# A nanobody against a sigma factor, one swap at a time

Our starting design was a 120-residue nanobody, modelled against a mostly helical surface of a probable extracytoplasmic function alternative sigma factor from Lentisphaera. All structures and outcomes here were computed predictions, and real binding may differ.

The target, possibly one domain of the protein: MEHYTRQTLLQKIKDTHSEDSWNEFVKIYRPYIYHVIRSFGVKHDEIEDYVQNTLLVCWKKLPEFNYEPQKGCFRYWLCRVAKSMVCNHGRKFRRRAELDKKIEIPTMLSPEIEEISDREWIDFITKMAWGNIKTNLSENARLSFEALMEGESLDSISERLSIPRNTISVNKKRITQKMLKEIQQLKRELG

The starting nanobody: QGQLVESGGGLVQPGGSLRLSCADAGSISGAYHLGWYRQAPGKERELVARITRDGKINYADFVKGRFTISRDNAKSTLYLQMNSLKPEDTAMYYCAKSYGSLGPFFGAYWGQGTRVTVSA

The predicted pose of the binder on its target:
């Protein structure tokens, strides 16, 4: 699994304006941006336009970004950019040129918006951790753990998938520990 | 972790009804999942009912239309209306608030529980 840190990725974007570094940034952070924008309550058919405009602003402003813990973390900066796109123009997005004219990003978030940022971050990190781990699991381990996450009982899973109850229980413990470790690591590397 | 407090449990005869409440000092409006779980003595905790941020509701098969989950975002309260109660519904009932879409294993806050006893 390729190892990414926020600092390394942002530095490459600043130094090289590299299309590869930008593509990697989008691959990593686009899902977070999407779900933050959805949590603002915009119409479903407008979400992609807001995401696109948020990413365009990120492209322009990331070289100027400096991490200062007193001003909040990088995910809060992303959330401020997204909120600016939604609040300042509560209609459909226009061309990039119009965005470039009068982009002002608030320096702080309200407590309500910080809560949205934090909860969407937890979900984003957890999903990424699962994506990283599930590729190394047997099909039975993956399917049974997914069923456990949906709330299905051990007995039901065992009968439906023809997997011994003990095997499901052992895998639950093992996979849970792997997930907790991966979640902690991703929080350190991407936050 | 929010302060989730369940109430409304108690002793009821078979066929009776109870309404469980789960109050949160914080907000429930942004939670990805809100749910009720139960645990009978010697058994694992199991899902009873879940409602998502998008309004999708899932009930466990054993509910069979007897229970209804609902929420009041203004009061920051989750409810479980339980009708036609059976002795096998006897358990400690817990509410959970999750900010992650992968269910309660990773990033859920749990209440202390309220006991429901169904007996003649």
């Amino acid at each position: 699994m390729e190892h990414y840190t926020r600092q390394t990725l942002l530095q490459k974007i600043k130094d090289t304006h590299s299309e590869d570094s930008w593509n990697e940034f989008v691959k990593i952070y686009r899902p977070y941006i999407y779900h933050v924008i959805r949590s603002f309550g915009v119409k479903h058919d407008e979400i992609e336009d807001y995401v696109q405009n948020t990413l365009l602003v990120c492209w322009k402003k990331l070289p100027e970004f400096n991490y200062e813990p007193q001003k909040g973390c990088f995910r809060y900066w992303l959330c401020r950019v997204a909120k600016s796109m939604v609040c300042n123009h509560g209609r459909k997005f226009r061309r990039r040129a119009e965005l470039d004219k009068k982009i002002e990003i608030p320096t702080m978030l309200s407590p309500e918006i910080e809560e949205i940022s934090d909860r969407e971050w937890i979900d984003f990190i957890t999903k990424m951790a699962w994506g990283n781990i599930k590729t190394n699991l047997s099909e039975n381990a993956r399917l049974s753990f997914e069923a456990l996450m949906e709330g299905e009982s051990l007995d039901s899973i065992s009968e439906r998938l023809s997997i011994p109850r003990n095997t499901i229980s052992v895998n639950k413990k093992r996979i849970t520990q792997k997930m907790l470790k991966e979640i902690q690591q991703l929080k350190r590397e991407l936050g | 972790q929010g302060q989730l407090v369940e109430s409304g449990g108690g002793l009821v005869q078979p066929g009776g009804s109870l309404r469980l409440s789960c109050a949160d000092a914080g907000s429930i409006s942004g939670a990805y999942h809100l749910g009720w779980y139960r645990q009978a003595p010697g058994k694992e905790r199991e899902l009873v009912a879940r409602i998502t941020r998008d309004g999708k509701i899932n009930y466990a098969d054993f509910v069979k239309g007897r229970f209804t989950i609902s929420r009041d975002n203004a009061k920051s309260t989750l409810y479980l209306q339980m009708n036609s109660l059976k002795p096998e519904d006897t358990a400690m009932y817990y509410c959970a608030k999750s900010y992650g879409s992968l269910g309660p294993f990773f990033g859920a806050y749990w209440g202390q529980g309220t006991r429901v006893t169904v007996s003649a």

Numbering runs sequentially along each chain, without an antibody scheme.

The nanobody's CDR3 supplied the main hydrophobic contacts. Its F106 nestled among target T126, F145, T176, M179, L180 and I183, while its L102 and F105 both met target M149. Its S101 hydrogen-bonded to target D123. CDR1 lay against target R119 and D123, CDR2 formed salt bridges with target E120 and E150, and the framework touched target G151 and L154.

## 1. R50->K

The first candidate carried R50->K in CDR2, where arginine had formed the salt bridge with target E150. The predicted interface was plausibly about as stable as before.

Lysine only grazed target M149 and E150, suggesting that the bridge contributed little. The starting design stayed in place.

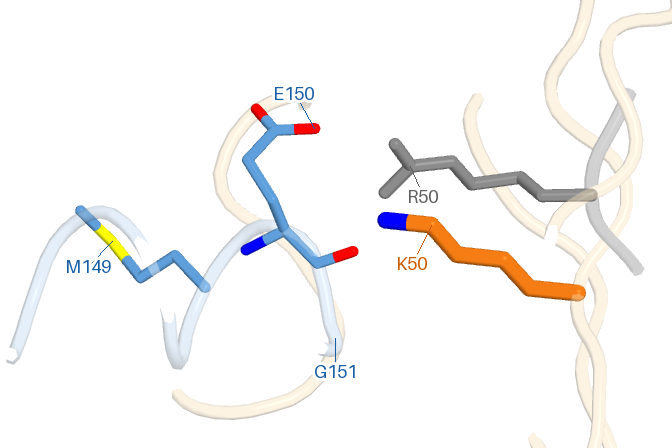
R50->K, with the old side chain gray, the new one orange, and target M149, E150 and G151 blue. The close-ups each come from a single predicted structure, whose polar contacts are dashed; the text goes by what most predictions agree on, which may be fewer bonds.

## 2. D54->E

Next, D54->E lengthened a CDR2 residue that had no consistent contact with the target. Following the swap, the modelled complex was about equally stable.

Glutamate found no lasting partner either, which probably explains the tie, despite small contact gains elsewhere. D54 stayed.

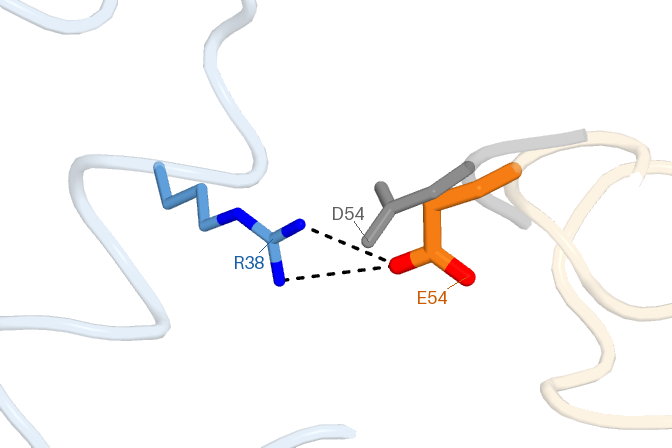
D54->E, shown with target R38.

## 3. R53->Y

R53->Y replaced a CDR2 arginine that paired with target E120 but also sat near the positive charges of target R38 and R119. The swap was roughly neutral for predicted affinity.

Tyrosine leaned on target R119, and nearby contacts rearranged. Losing an attraction and a repulsion together may have balanced out. The swap was not kept.

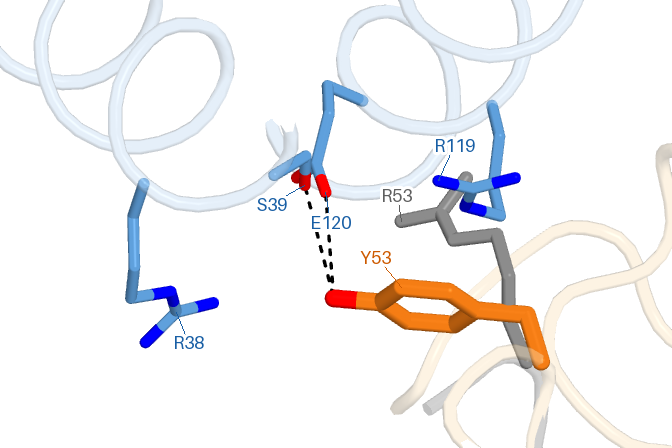
R53->Y near target R38, S39, R119 and E120, with the old binder overlaid on the new pose.

## 4. Y32->F

In CDR1, Y32->F took the hydroxyl off a ring that rested against target D123. The computed outcome for target engagement was essentially no change.

Phenylalanine rested on the same residue, so in this setting the ring alone seemed sufficient. Y32 remained.

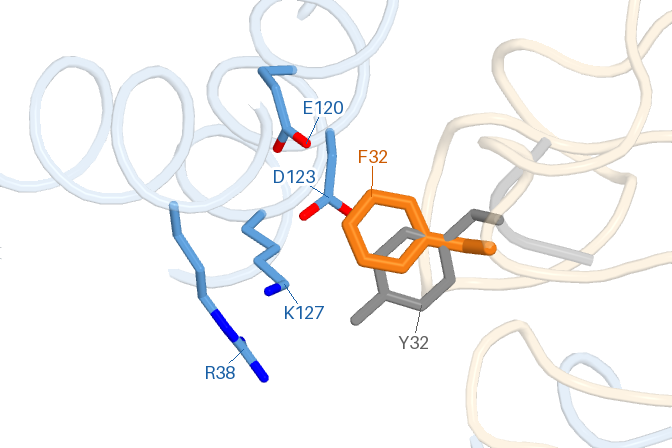
Y32->F among target R38, E120, D123 and K127.

## 5. R50->Q

Back in CDR2, R50->Q removed the charge that paired with target E150. The modelled interface was plausibly just as stable.

Glutamine hydrogen-bonded to the backbone of target E150 instead. As with lysine, the salt bridge appeared dispensable, but nothing was gained overall and R50 stayed.

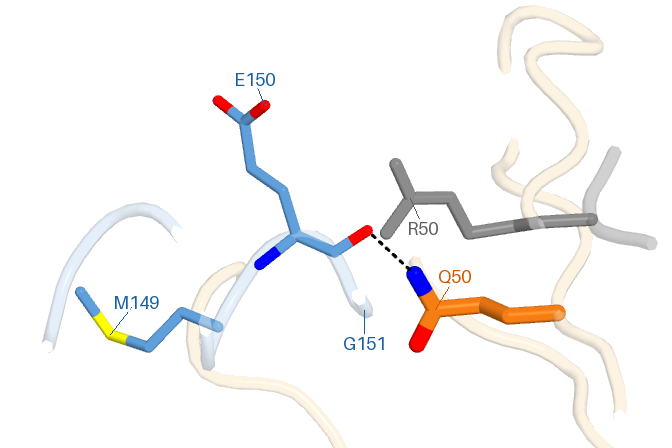
R50->Q beside target M149, E150 and G151.

## 6. S101->A

S101->A altered a CDR3 serine that held target D123 through both backbone and side-chain hydrogen bonds. Following this swap, the complex was predicted to be less stable.

The candidate could not be placed reliably on the target, so there were no new contacts to interpret. The serine hydroxyl plausibly helped anchor the loop to the carboxylate, and S101 was retained.

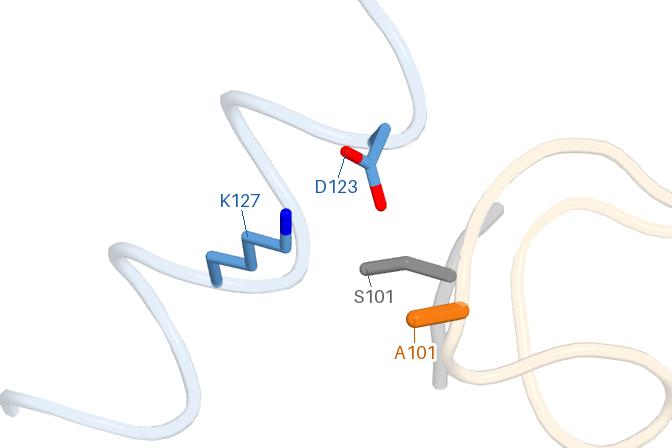
S101->A with target D123 and K127.

## 7. G100->V

One position earlier, G100->V gave a side chain to a glycine that had only brushed target D123. The swap enhanced predicted affinity.

Valine settled against target T126. Nearby, binder F106 picked up target M149, while binder F105 let go of target L148. The branched side chain probably filled spare space and may also have stiffened CDR3. This candidate became the best design so far.

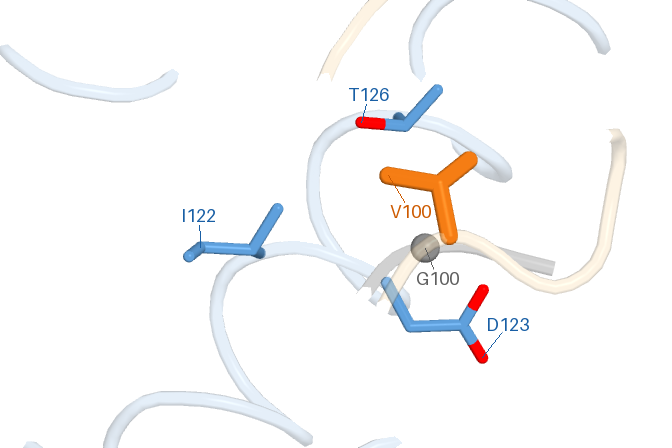
G100->V beside target I122, D123 and T126.

## 8. F106->W

With V100 in place, F106->W enlarged the CDR3 ring that now touched target T126, F145, M149, M179, L180 and I183. The predicted outcome for engagement was an improvement.

Tryptophan kept those partners and also reached target T176, as phenylalanine had in the starting design. Its broader ring likely filled this mostly hydrophobic pocket more completely. Elsewhere, binder Y32 gained a hydrogen bond to target E120. W106 was carried forward.

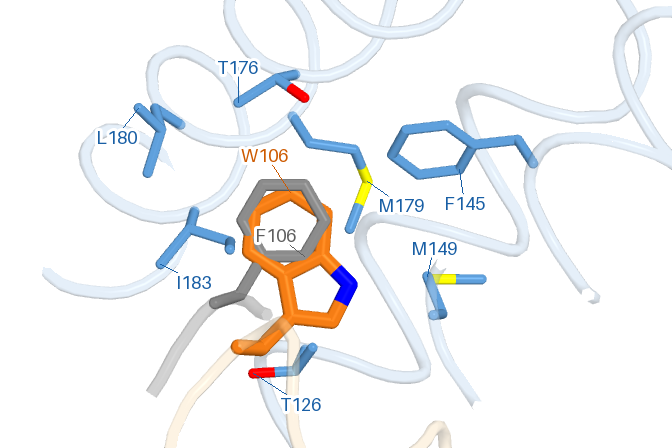
F106->W among target T126, F145, M149, T176, M179, L180 and I183.

## 9. Y32->F

Y32->F came up again, now alongside V100 and W106. Here the tyrosine lay against target D123 and hydrogen-bonded to target H35, E120 and D123. After the swap, the computed interface was plausibly less stable.

Phenylalanine kept the packing but none of those hydrogen bonds. The same swap had been neutral earlier, so the hydroxyl apparently mattered once it had partners. The best design so far kept its tyrosine.

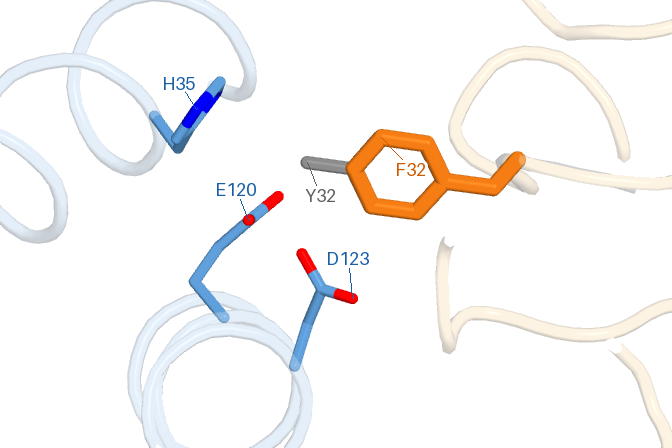
Y32->F with target H35, E120 and D123.

## 10. Y32->K

Y32->K put a flexible, positive side chain where tyrosine had bonded to target H35, E120 and D123. Following the swap, the modelled complex was more stable.

Lysine formed salt bridges with target E120 and D123, and this acidic pair probably suited a full charge better than a hydroxyl. Hydrogen bonds also appeared from binder H33 to target E150 and from binder R53 to target S39. K32 joined the best design so far.

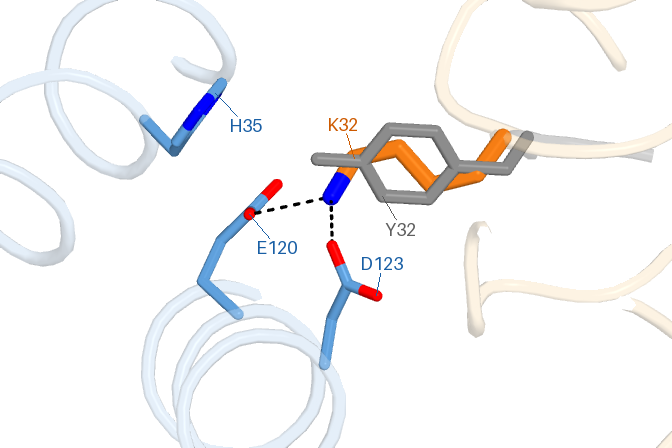
Y32->K near target H35, E120 and D123.

## 11. F105->P

In CDR3, F105->P replaced a residue that lay across target F145, M149, K172 and T176 and shared a backbone hydrogen bond with that methionine. The swap sharply reduced predicted affinity.

Proline made no lasting contact, and the nanobody shifted on the target. Binder R50 and D61 found new hydrogen bonds, but binder K32 lost its bridge to target E120. Losing the ring was a likely cause, perhaps compounded by proline's constrained backbone. F105 stayed.

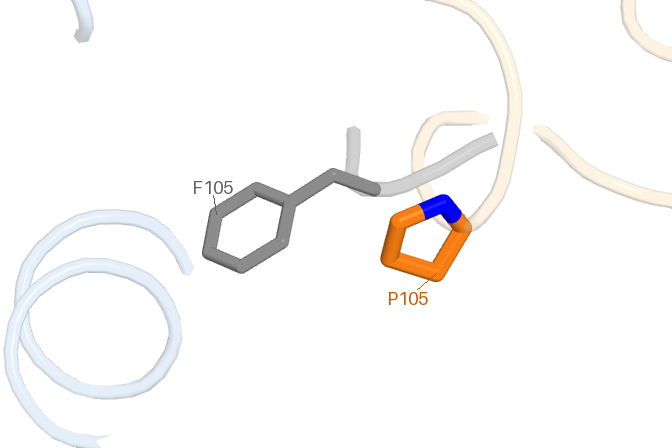
F105->P, with the old binder overlaid on the new pose and no target residue close enough to draw.

## 12. F105->N

F105->N offered a small polar group in place of the same ring, against target F145, M149, K172 and T176. The computed outcome for engagement was a large loss.

Asparagine still touched target M149, kept the backbone bond to it, and added a hydrogen bond to the backbone of target L148. The ring's other contacts were gone, however. Taken with proline, this suggested that the position needed broad nonpolar packing. The candidate was set aside.

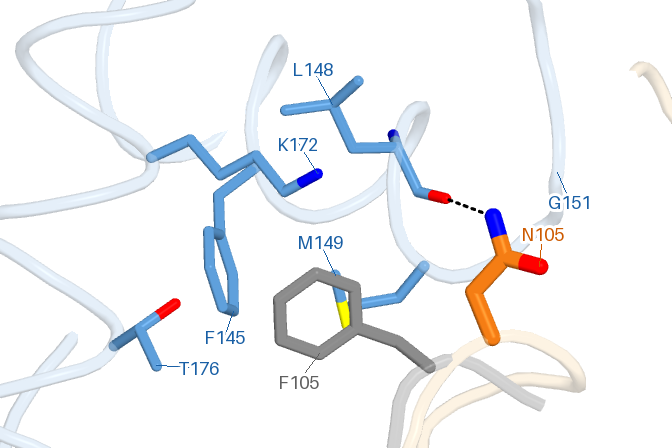
F105->N among target F145, L148, M149, G151, K172 and T176.

## 13. K32->R

K32->R exchanged the CDR1 lysine that bridged target E120 and D123 for another positive residue. The predicted interface was plausibly about as stable as before.

Arginine kept both bridges and touched target H35, but also approached the like charge of target K127. Positive charge seemed to matter more than its exact shape. K32 remained.

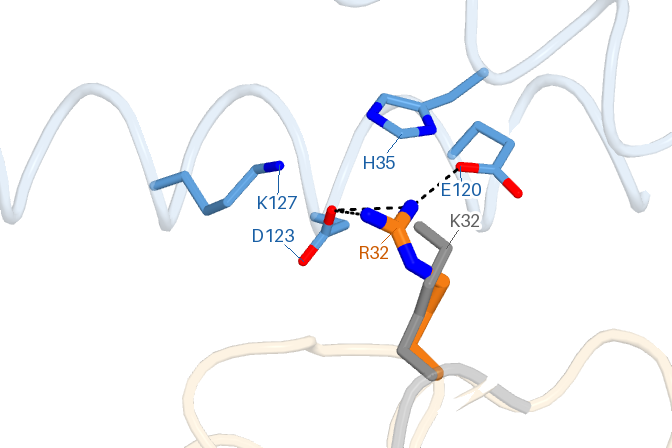
K32->R with target H35, E120, D123 and K127.

## 14. R53->I

R53->I removed a CDR2 arginine that by now bridged to target E120, hydrogen-bonded to target S39 and pressed against the similarly charged target R38. Afterwards, the modelled complex was about equally stable.

Isoleucine kept only the packing against target R38. As with tyrosine, relief from repulsion may have offset the lost polar contacts. R53 stayed.

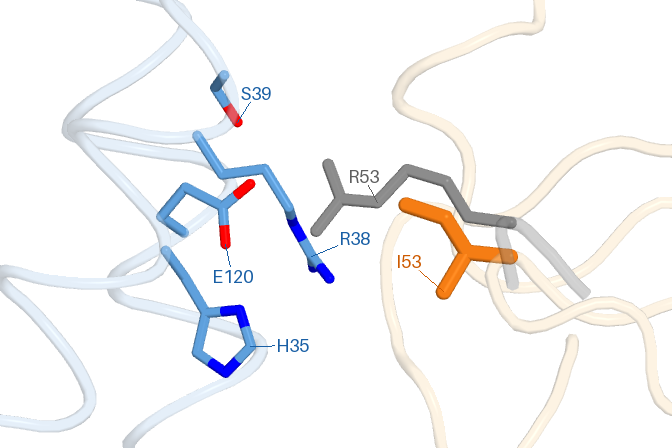
R53->I near target H35, R38, S39 and E120.

## 15. W106->L

W106->L put a smaller hydrophobic residue where the CDR3 tryptophan touched target T126, F145, M149, T176, M179, L180 and I183. The swap reduced predicted affinity.

Leucine reached only target M149. Binder F105 also lost target T176, and binder H33 lost its bond to target E150. Leucine was probably too small to span the pocket, in keeping with tryptophan's advantage over phenylalanine. W106 was retained.

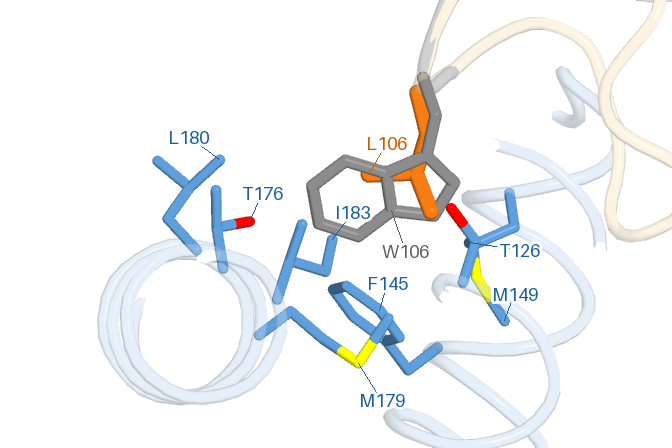
W106->L among target T126, F145, M149, T176, M179, L180 and I183.

## The overall best design and what the predictions favor

The overall best was candidate 10, which combined G100->V, F106->W and Y32->K. It ranked far above the start, and its interface was predicted with confidence.

Its sequence: QGQLVESGGGLVQPGGSLRLSCADAGSISGAKHLGWYRQAPGKERELVARITRDGKINYADFVKGRFTISRDNAKSTLYLQMNSLKPEDTAMYYCAKSYVSLGPFWGAYWGQGTRVTVSA

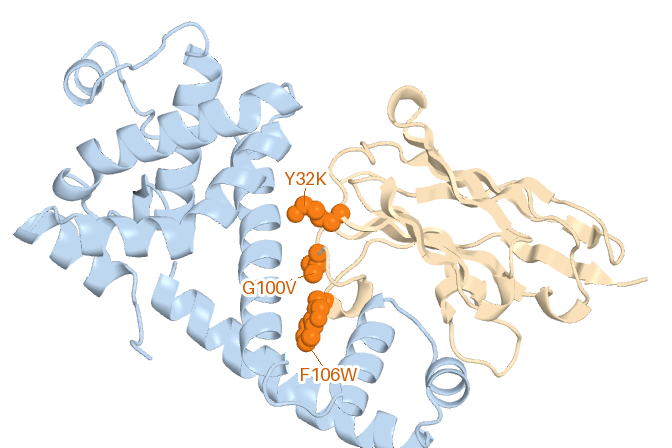
The whole final complex, with the target pale blue, the binder pale orange, and side chains that differ from the start as orange spheres.

So what does this target want from a binder? The predictions favor a bulky, hydrophobic CDR3: tryptophan at 106 to fill the pocket, phenylalanine at 105 beside it, and valine at 100 against target T126. Binder L102 also lay in this patch, though it was never varied.

At the target's acidic E120 and D123, they favor lysine or arginine at binder position 32, with serine at 101 holding the aspartate. Binder positions 50, 53 and 54 tolerated the swaps tried, so a visible salt bridge was no proof of importance.

The predictions argue against shrinking binder residue 106, trading the ring at 105 for proline or a small polar group, and removing the hydroxyl at 101. With V100 and W106 in place, they also disfavor a purely nonpolar ring at 32.